The target was the bacterial hydrogenase assembly chaperone HypC/HupF, a small protein involved in the maturation of nickel-iron hydrogenases. The binding site spanned its N-terminal loop, adjacent β-strands and a helical C-terminal region in which hydrophobic residues alternate with charged, mostly acidic ones.

Target sequence: MCLGVPMQVVAVGEGEVVAEIDGVRKEASLMLLDEEVRVGDFVIVHAGFAISKLDEEDAQETLRLMREVFRPEDMA

Starting minibinder, 91 residues: HLRGRVRRYAREVRRYMQKHMGGDPEAAYMFGRIMELMPDVEKDRLLKVLIRLFRLAARAGPGEARRIIKIIRRLLLITYVIAEIRAAAAQ

Backbone model:
């Protein structure tokens, strides 16, 4: 499994967002989030879904912890 | 032994959640689903991370403890969502 990095929301649409990192844009569904997402927020995207809304500092810490739990060698 | 260790760590984490999170029913539900859905290797790693975080929160001042509990809630939510997505994809 490939865990996404935090992506910054650059557009908000009906039930989805466009998020960006390093010039790469991806659409993500908001179906799994209960909270409002605004341009400038950070989201973690997995399997085409925005699964968490984070500030930038929390996003980095959360990804570090997720990498301890979901290690690449266990996914083969 | 891995399954035995997972069982012991899960019991310890449940005690920490009761003590430090007030028995939050959403957190308890997510944790239960994670324990049901994830492979034992990943459960073992999650439980070790959670125990480490709870122990840090227990030694921290109130502000830092609240920040650590926020991190724990977020880790549970993200892990829970990943576990449920995986389970749905396996059907």
């Amino acid at each position: 499994m490939c865990l996404g990095v935090p992506m910054q929301v650059v557009a908000v649409g009906e039930g989805e967002v466009v998020a960006e990192i390093d010039g790469v844009r991806k659409e993500a569904s908001l179906m799994l989030l209960d909270e409002e997402v605004r341009v400038g927020d950070f989201v973690i995207v997995h399997a085409g879904f925005a699964i968490s809304k984070l500030d930038e500092e929390d996003a980095q810490e959360t990804l570090r912890l997720m990498r301890e739990v979901f290690r690449p060698e266990d996914m083969a | 032994h891995l399954r035995g260790r997972v069982r012991r760590y899960a019991r310890e984490v449940r005690r920490y959640m009761q003590k430090h999170m007030g028995g939050d029913p959403e957190a308890a539900y997510m944790f239960g689903r994670i324990m049901e859905l994830m492979p034992d290797v990943e459960k073992d790693r999650l439980l070790k991370v959670l125990i480490r975080l709870f122990r840090l929160a227990a030694r921290a001042g109130p502000g830092e403890a609240r920040r650590i509990i926020k991190i724990i809630r977020r880790l549970l939510l993200i892990t829970y969502v990943i576990a449920e997505i995986r389970a749905a994809a396996a059907q």

All structures and effects on binding were estimates from structure prediction, presumably reasonable but not measured.

The starting binder engaged the target mainly through helices 3 and 4. Helix 3 lay along target Glu68 to Arg71, while helix 4 reached target His46, Asp58, Leu65, Met66 and Phe70, among others. Each variant was made from, and compared with, the best design so far, termed the baseline. All swaps were in the binder.

## Variant 1: positions 78 and 85

Swapping Ile78 to Ser and Ile85 to Glu, both in helix 4, was predicted to be helpful. Ile78 had rested against target Ser52 and Met66. Serine kept the Met66 contact and hydrogen-bonded to the backbone of target Gly4. Glu85 stayed against target His46 and added a hydrogen bond to it. Both polar side chains thus found polar partners, although this variant could not separate their contributions. Elsewhere, binder Lys70 lost its salt bridge to target Asp58. Both swaps were carried forward.

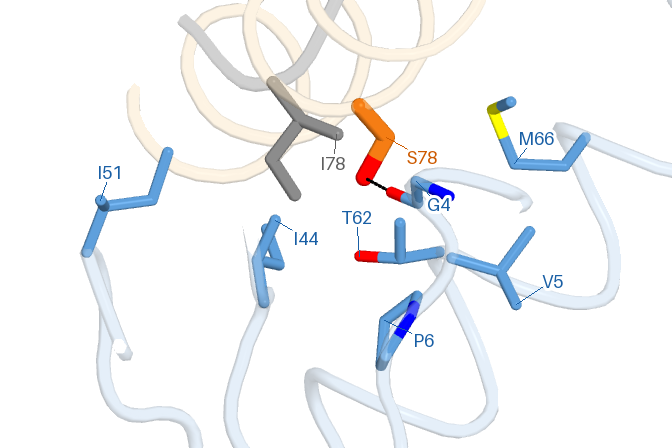
Ile78 to Ser near target Gly4, Ile44 and Met66, with the old side chain in gray, the new one in orange and target residues in blue. In every panel, a dashed line is a polar contact in that particular model; the text goes by what most predictions agree on, which may be fewer bonds.

## Variant 2: position 70

Lys70 to Arg, in helix 4, outperformed the baseline in silico and was kept. The lysine had no stable partner, whereas arginine formed a salt bridge with target Asp58, perhaps helped by its longer reach and broad guanidinium group. Binder Arg74 meanwhile left Asp58 and hydrogen-bonded to target Ser52 and the backbone of Lys53.

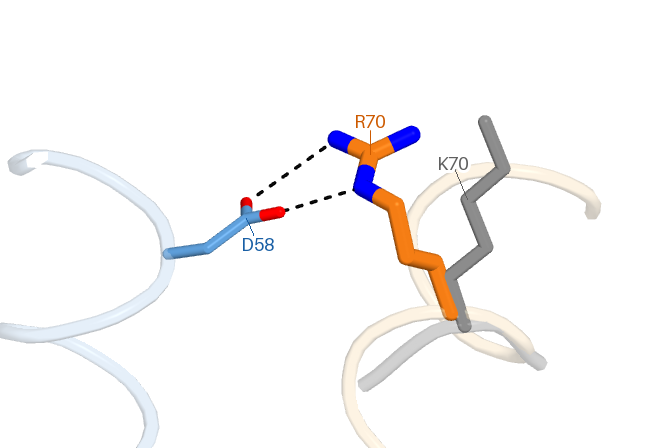
Lys70 to Arg beside target Asp58.

## Variant 3: position 70

Changing Arg70 to Met was expected to reduce affinity, so arginine stayed. Methionine is long but uncharged, and it made no lasting contact with the target. Binder Arg74 returned to target Asp58 and gave up its two new hydrogen bonds. Together with variant 2, this suggested that Asp58 was best served by an arginine at position 70.

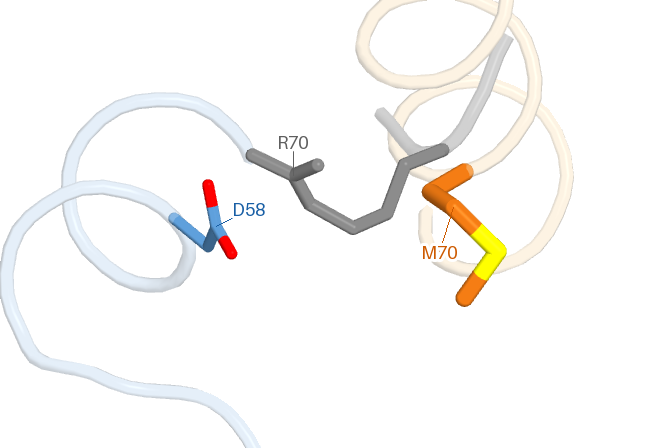
Arg70 to Met beside target Asp58.

## Variant 4: position 78

Ser78 to Asp ranked far worse and was discarded. Serine had sat against target Gly4 and Met66, but the variant could not be placed reliably on the target, so its contacts were unknown. A plausible cause was the cost of burying a carboxylate in a largely nonpolar recess.

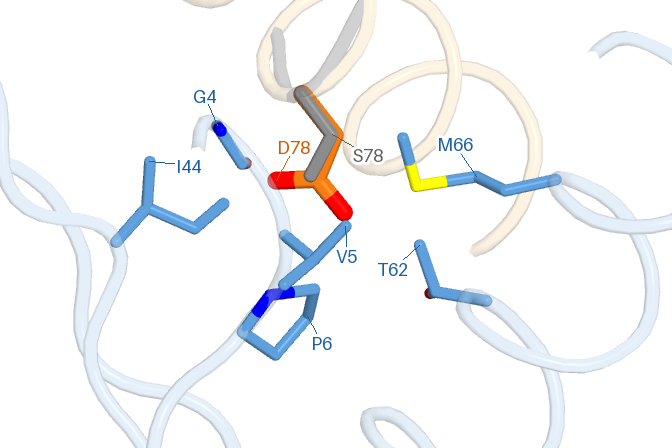
Ser78 to Asp, overlaid on the baseline pose, with target Gly4, Pro6, Ile44 and Met66.

## Variant 5: position 45

In helix 3, Arg45 to Asp was predicted to be very harmful, and the baseline stood. Arginine had lain against target Val69 and hydrogen-bonded to its backbone, despite the nearby positive charge of target Arg71. No dependable complex emerged for the variant. Aspartate is much shorter and cannot donate a hydrogen bond to a backbone carbonyl, which may have outweighed any attraction to Arg71.

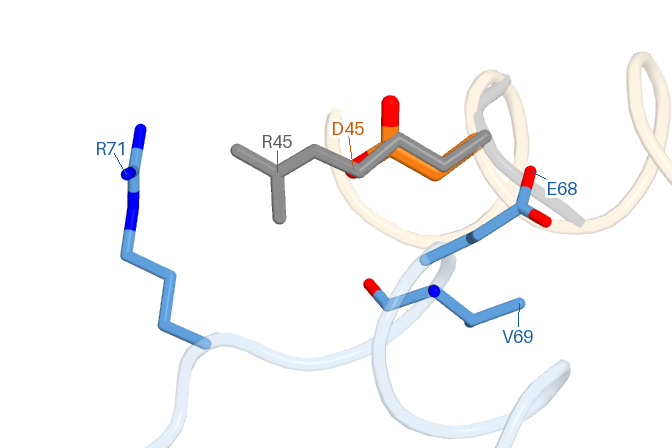
Arg45 to Asp, overlaid on the baseline pose, with target Glu68, Val69 and Arg71.

## Variant 6: position 46

The neighbouring swap, Leu46 to Trp, was predicted to be harmless but offered no advantage and was not kept. Both side chains touched target Val69, and the larger ring found no further partner. A salt bridge between binder Arg86 and target Asp74 disappeared without evident net cost.

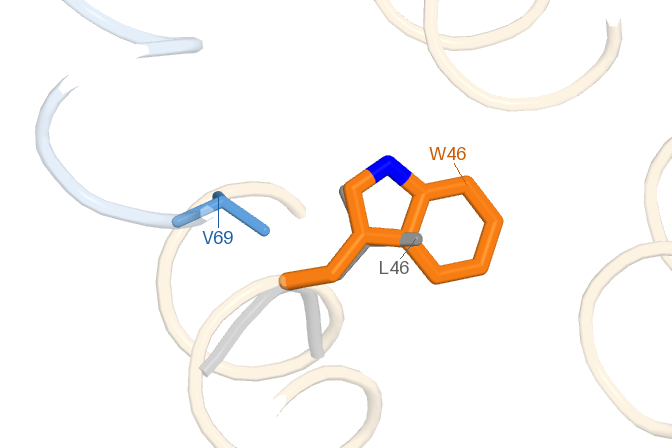
Leu46 to Trp beside target Val69.

## Variant 7: position 53

Leu53 to Glu, in helix 3, was superior by the score and entered the baseline. Leucine had only grazed target Leu65, while glutamate settled against it, presumably through its methylene groups. The new carboxylate also lay near target Glu61, a normally unfavorable pairing, so the contacts explained the gain only in part.

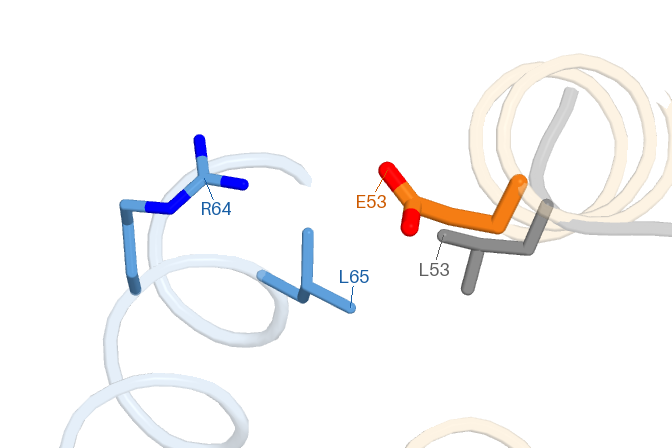
Leu53 to Glu near target Arg64 and Leu65.

## Variant 8: positions 71, 85 and 89

Three helix 4 swaps, Ile71 to Leu, Glu85 to Leu and Ala89 to Trp, together underperformed by a wide margin in silico and were dropped. Ile71 had contacted target Asp58 and Glu61, whereas leucine touched Glu61, Thr62 and Leu65. Leu85 traded target His46, and the hydrogen bond to it, for target Leu3. Position 89 made no persistent contact in either form. The salt bridge from binder Arg67 to target Glu57 was also lost. Helix 4 may have seated less well against the target helix, but no single swap could be blamed.

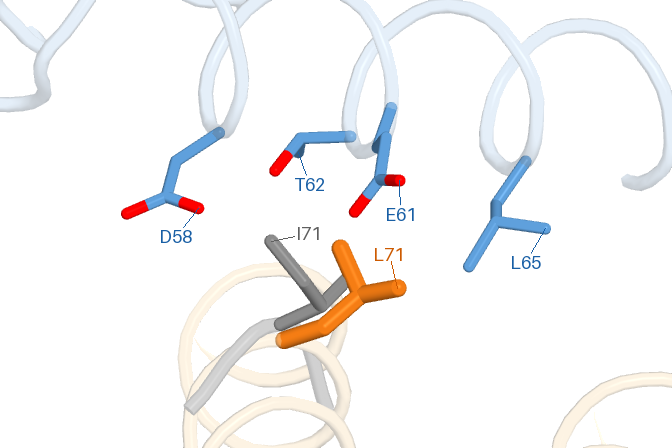
Ile71 to Leu among target Asp58, Glu61, Thr62 and Leu65.

## Variant 9: positions 45, 74 and 75

Arg45 to Pro in helix 3, combined with Arg74 to Lys and Leu75 to Ile in helix 4, ranked far worse, and none was retained. In the baseline, Arg45 had held target Val69, Arg74 had touched target Leu54 and Thr62, and Leu75 had covered target Leu65 and Met66. The variant's binding mode was too uncertain to read. Proline tends to disrupt helices and was a reasonable suspect, although the other swaps may also have contributed.

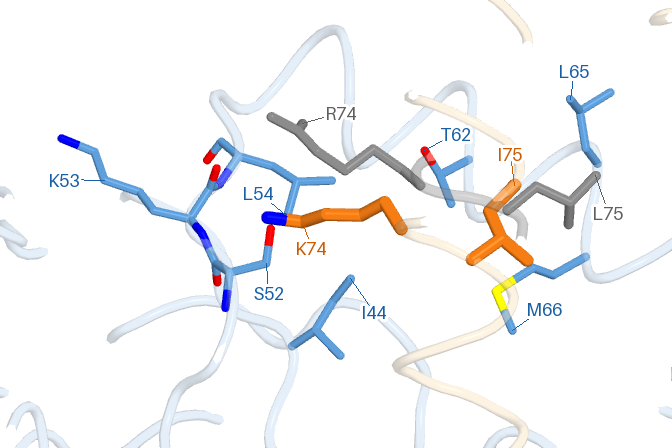
Arg74 to Lys and Leu75 to Ile, overlaid on the baseline pose, with target Leu54, Thr62, Leu65 and Met66.

## Variant 10: positions 45, 52 and 71

A large drop in affinity was expected from Arg45 to Met, Arg52 to Asn and Ile71 to His, leaving the baseline unchanged. Met45 still touched target Val69 but could not hydrogen-bond to its backbone. Further along helix 3, the short, neutral Asn52 lost the salt bridge to target Glu68. His71 stayed against target Glu61 and gained a hydrogen bond to Asp58, yet binder Arg67 again parted from target Glu57. The combined loss of polar links probably outweighed the new one.

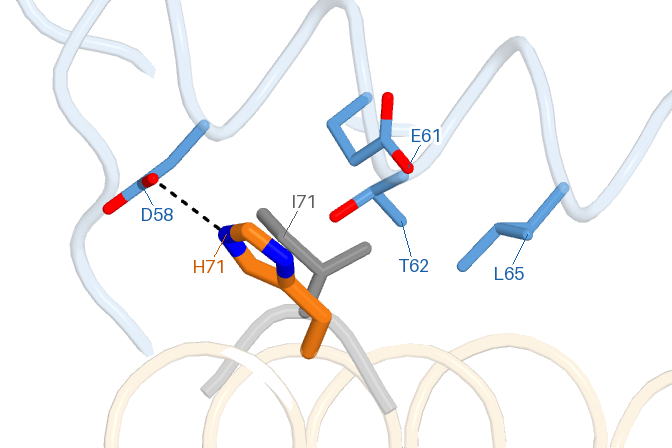
Ile71 to His among target Asp58, Glu61, Thr62 and Leu65.

## Variant 11: position 85

Reverting Glu85 to Ile ranked about level with the baseline, which kept glutamate. Isoleucine gave up the contact and hydrogen bond with target His46 and leaned on target Leu3 instead. The position apparently accepted either a polar or a hydrophobic partner, which hinted that the gain in variant 1 had come mainly from position 78.

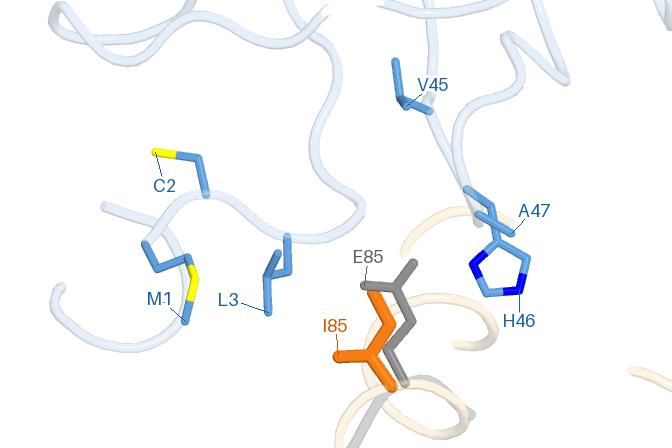
Glu85 to Ile near target Leu3, His46 and Ala47.

## Variant 12: positions 49 and 82

The pair Val49 to Trp, in helix 3, and Ile82 to Leu, in helix 4, was inferior by the score and was set aside. Valine had touched target Leu65 and Glu68, but tryptophan kept only Leu65. Leu82 retained target Phe70 and exchanged Gly4 for Leu3 and Met66. Binder Leu46 lost target Val69, and binder Arg52 lost its salt bridge to target Glu68. The bulky ring between them may have pushed helix 3 away, though its effect was not isolated.

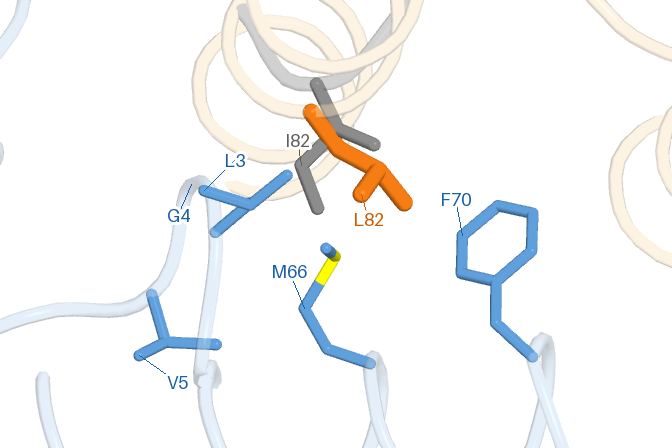
Ile82 to Leu among target Leu3, Gly4, Met66 and Phe70.

## Variant 13: positions 74 and 78

Arg74 to Asn with Ser78 to Leu was predicted to be harmful, and neither was adopted. Asn74 preserved the contacts with target Leu54 and Thr62. Leu78 spread over target Gly4, Val5, Pro6, Ile44 and Met66 but lacked serine's hydrogen bond. Further along the helix, binder Glu85 lost target His46 and binder Arg86 lost target Asp74. Broader local packing therefore seemed to come at the expense of neighbouring contacts.

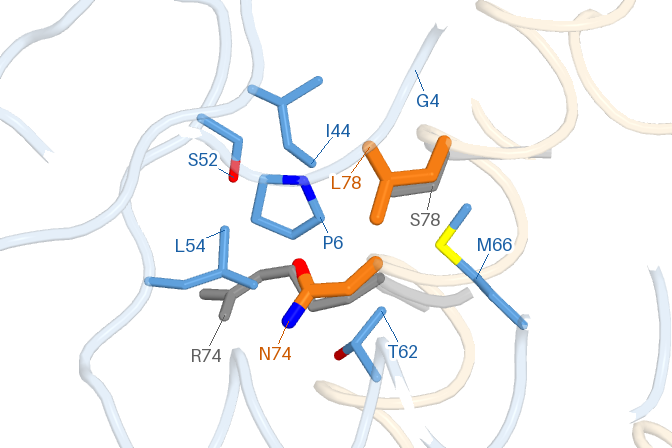
Ser78 to Leu and Arg74 to Asn with target Gly4, Ile44, Leu54, Thr62 and Met66.

## Variant 14: position 81

Predicted affinity was essentially unchanged by Val81 to Ile in helix 4, and valine remained. Both β-branched residues lay against target Gly4 and His46, so the extra carbon was accommodated without reaching anything new.

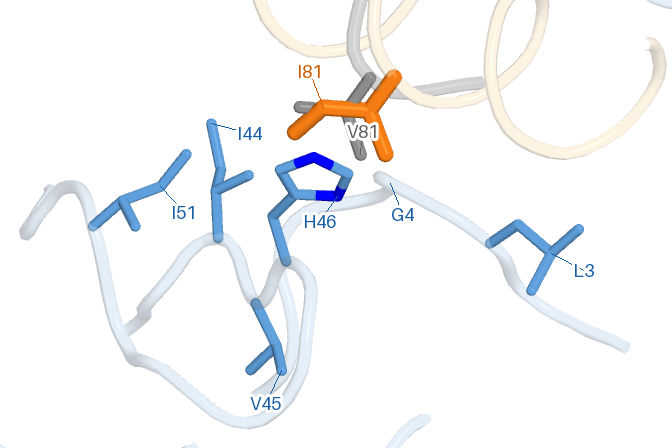
Val81 to Ile near target Gly4, Ile44 and His46.

## Variant 15: position 78

Returning Ser78 to Ile strongly underperformed in silico and was rejected. Isoleucine touched target Ile44 and Met66 but offered no hydrogen bond to Gly4. Binder Arg67, Arg74 and Leu77 also lost contact with target Glu57, Thr62 and Ile44, respectively. This single swap supported position 78 as the main source of the gain in variant 1, and suggested that a large side chain there kept helix 4 from seating closely.

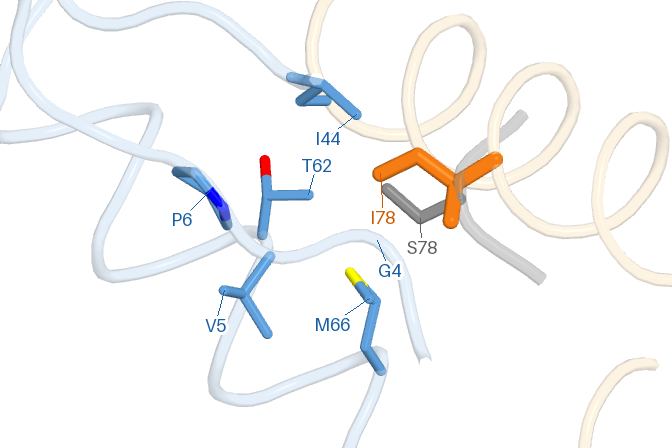
Ser78 to Ile among target Gly4, Ile44, Thr62 and Met66.

## Variant 16: positions 74, 78 and 82

Arg74 to Ser, Ser78 to Thr and Ile82 to Lys, on successive turns of helix 4, together ranked better and were kept. Ser74 retained target Thr62 but not Leu54. Thr78 lost the hydrogen bond to target Gly4 while fitting against Gly4, Pro6, Ile44 and Met66, so that bond was apparently dispensable in this setting. Ile82 had touched target Gly4 and Phe70. Lysine lay along target Leu3 and Phe70 and hydrogen-bonded to the backbone of Leu3 and Asp74. Its aliphatic stem and terminal amine plausibly suited this mix of hydrophobic side chains and exposed backbone, but the gain could not be assigned to one swap.

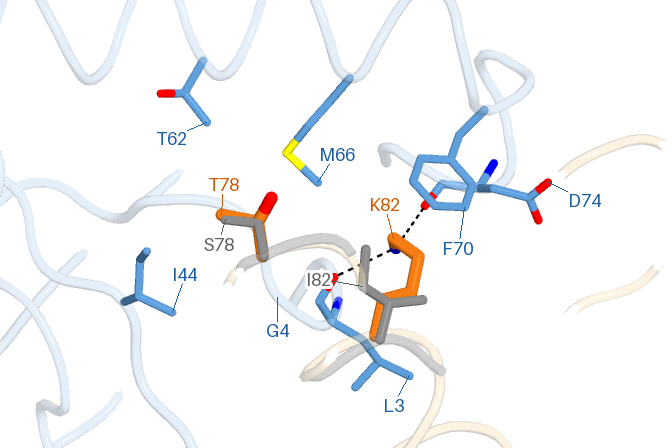
Ile82 to Lys and Ser78 to Thr with target Leu3, Gly4, Ile44, Met66, Phe70 and Asp74.

## The resulting design

Variant 16 was the best overall, ranking far better than the start, with a confidently predicted interface. Its net swaps were Leu53 to Glu, Lys70 to Arg, Arg74 to Ser, Ile78 to Thr, Ile82 to Lys and Ile85 to Glu.

Final sequence: HLRGRVRRYAREVRRYMQKHMGGDPEAAYMFGRIMELMPDVEKDRLLKVLIREFRLAARAGPGEARRIIRIIRSLLLTTYVKAEERAAAAQ

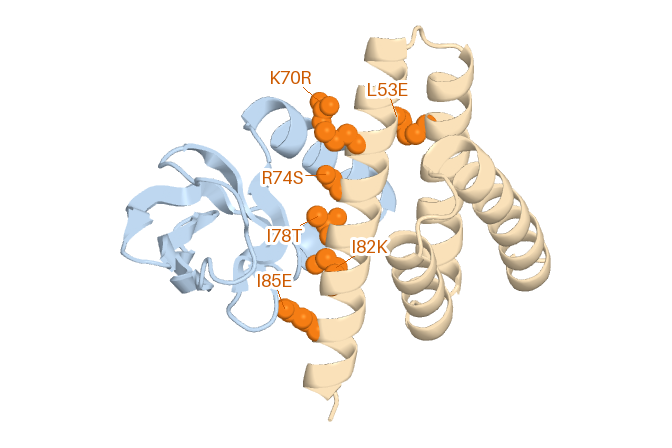
The whole final complex, with the target in pale blue, the binder in pale orange and side chains that differ from the start as orange spheres.

## What the predictions favored

The clearest preference was for a small, uncharged, polar side chain at binder position 78, facing target Gly4 and Met66. Serine was favored, as was threonine in combination, whereas isoleucine and aspartate were strongly disfavored and leucine appeared in a poorer variant. Around it, the best design covered target Leu65, Met66, Val69 and Phe70 with binder Leu46, Val49, Leu75 and the stem of Lys82, whose amine reached the target backbone.

The predictions also favored arginine at binder position 70, paired with target Asp58, and at position 45, bonded to the backbone of target Val69. Glutamate was preferred to leucine at 53 for less clear reasons. Binder positions 46, 81 and 85 tolerated the single swaps tried, and 74 did not need arginine in the final combination.

The main things to avoid were bulk or negative charge at binder position 78, an acid at 45 and loss of the positive charge at 70. On the weaker evidence of combined swaps, the predictions also favored keeping binder Val49, Arg52 and Ile71, and keeping proline out of helix 3.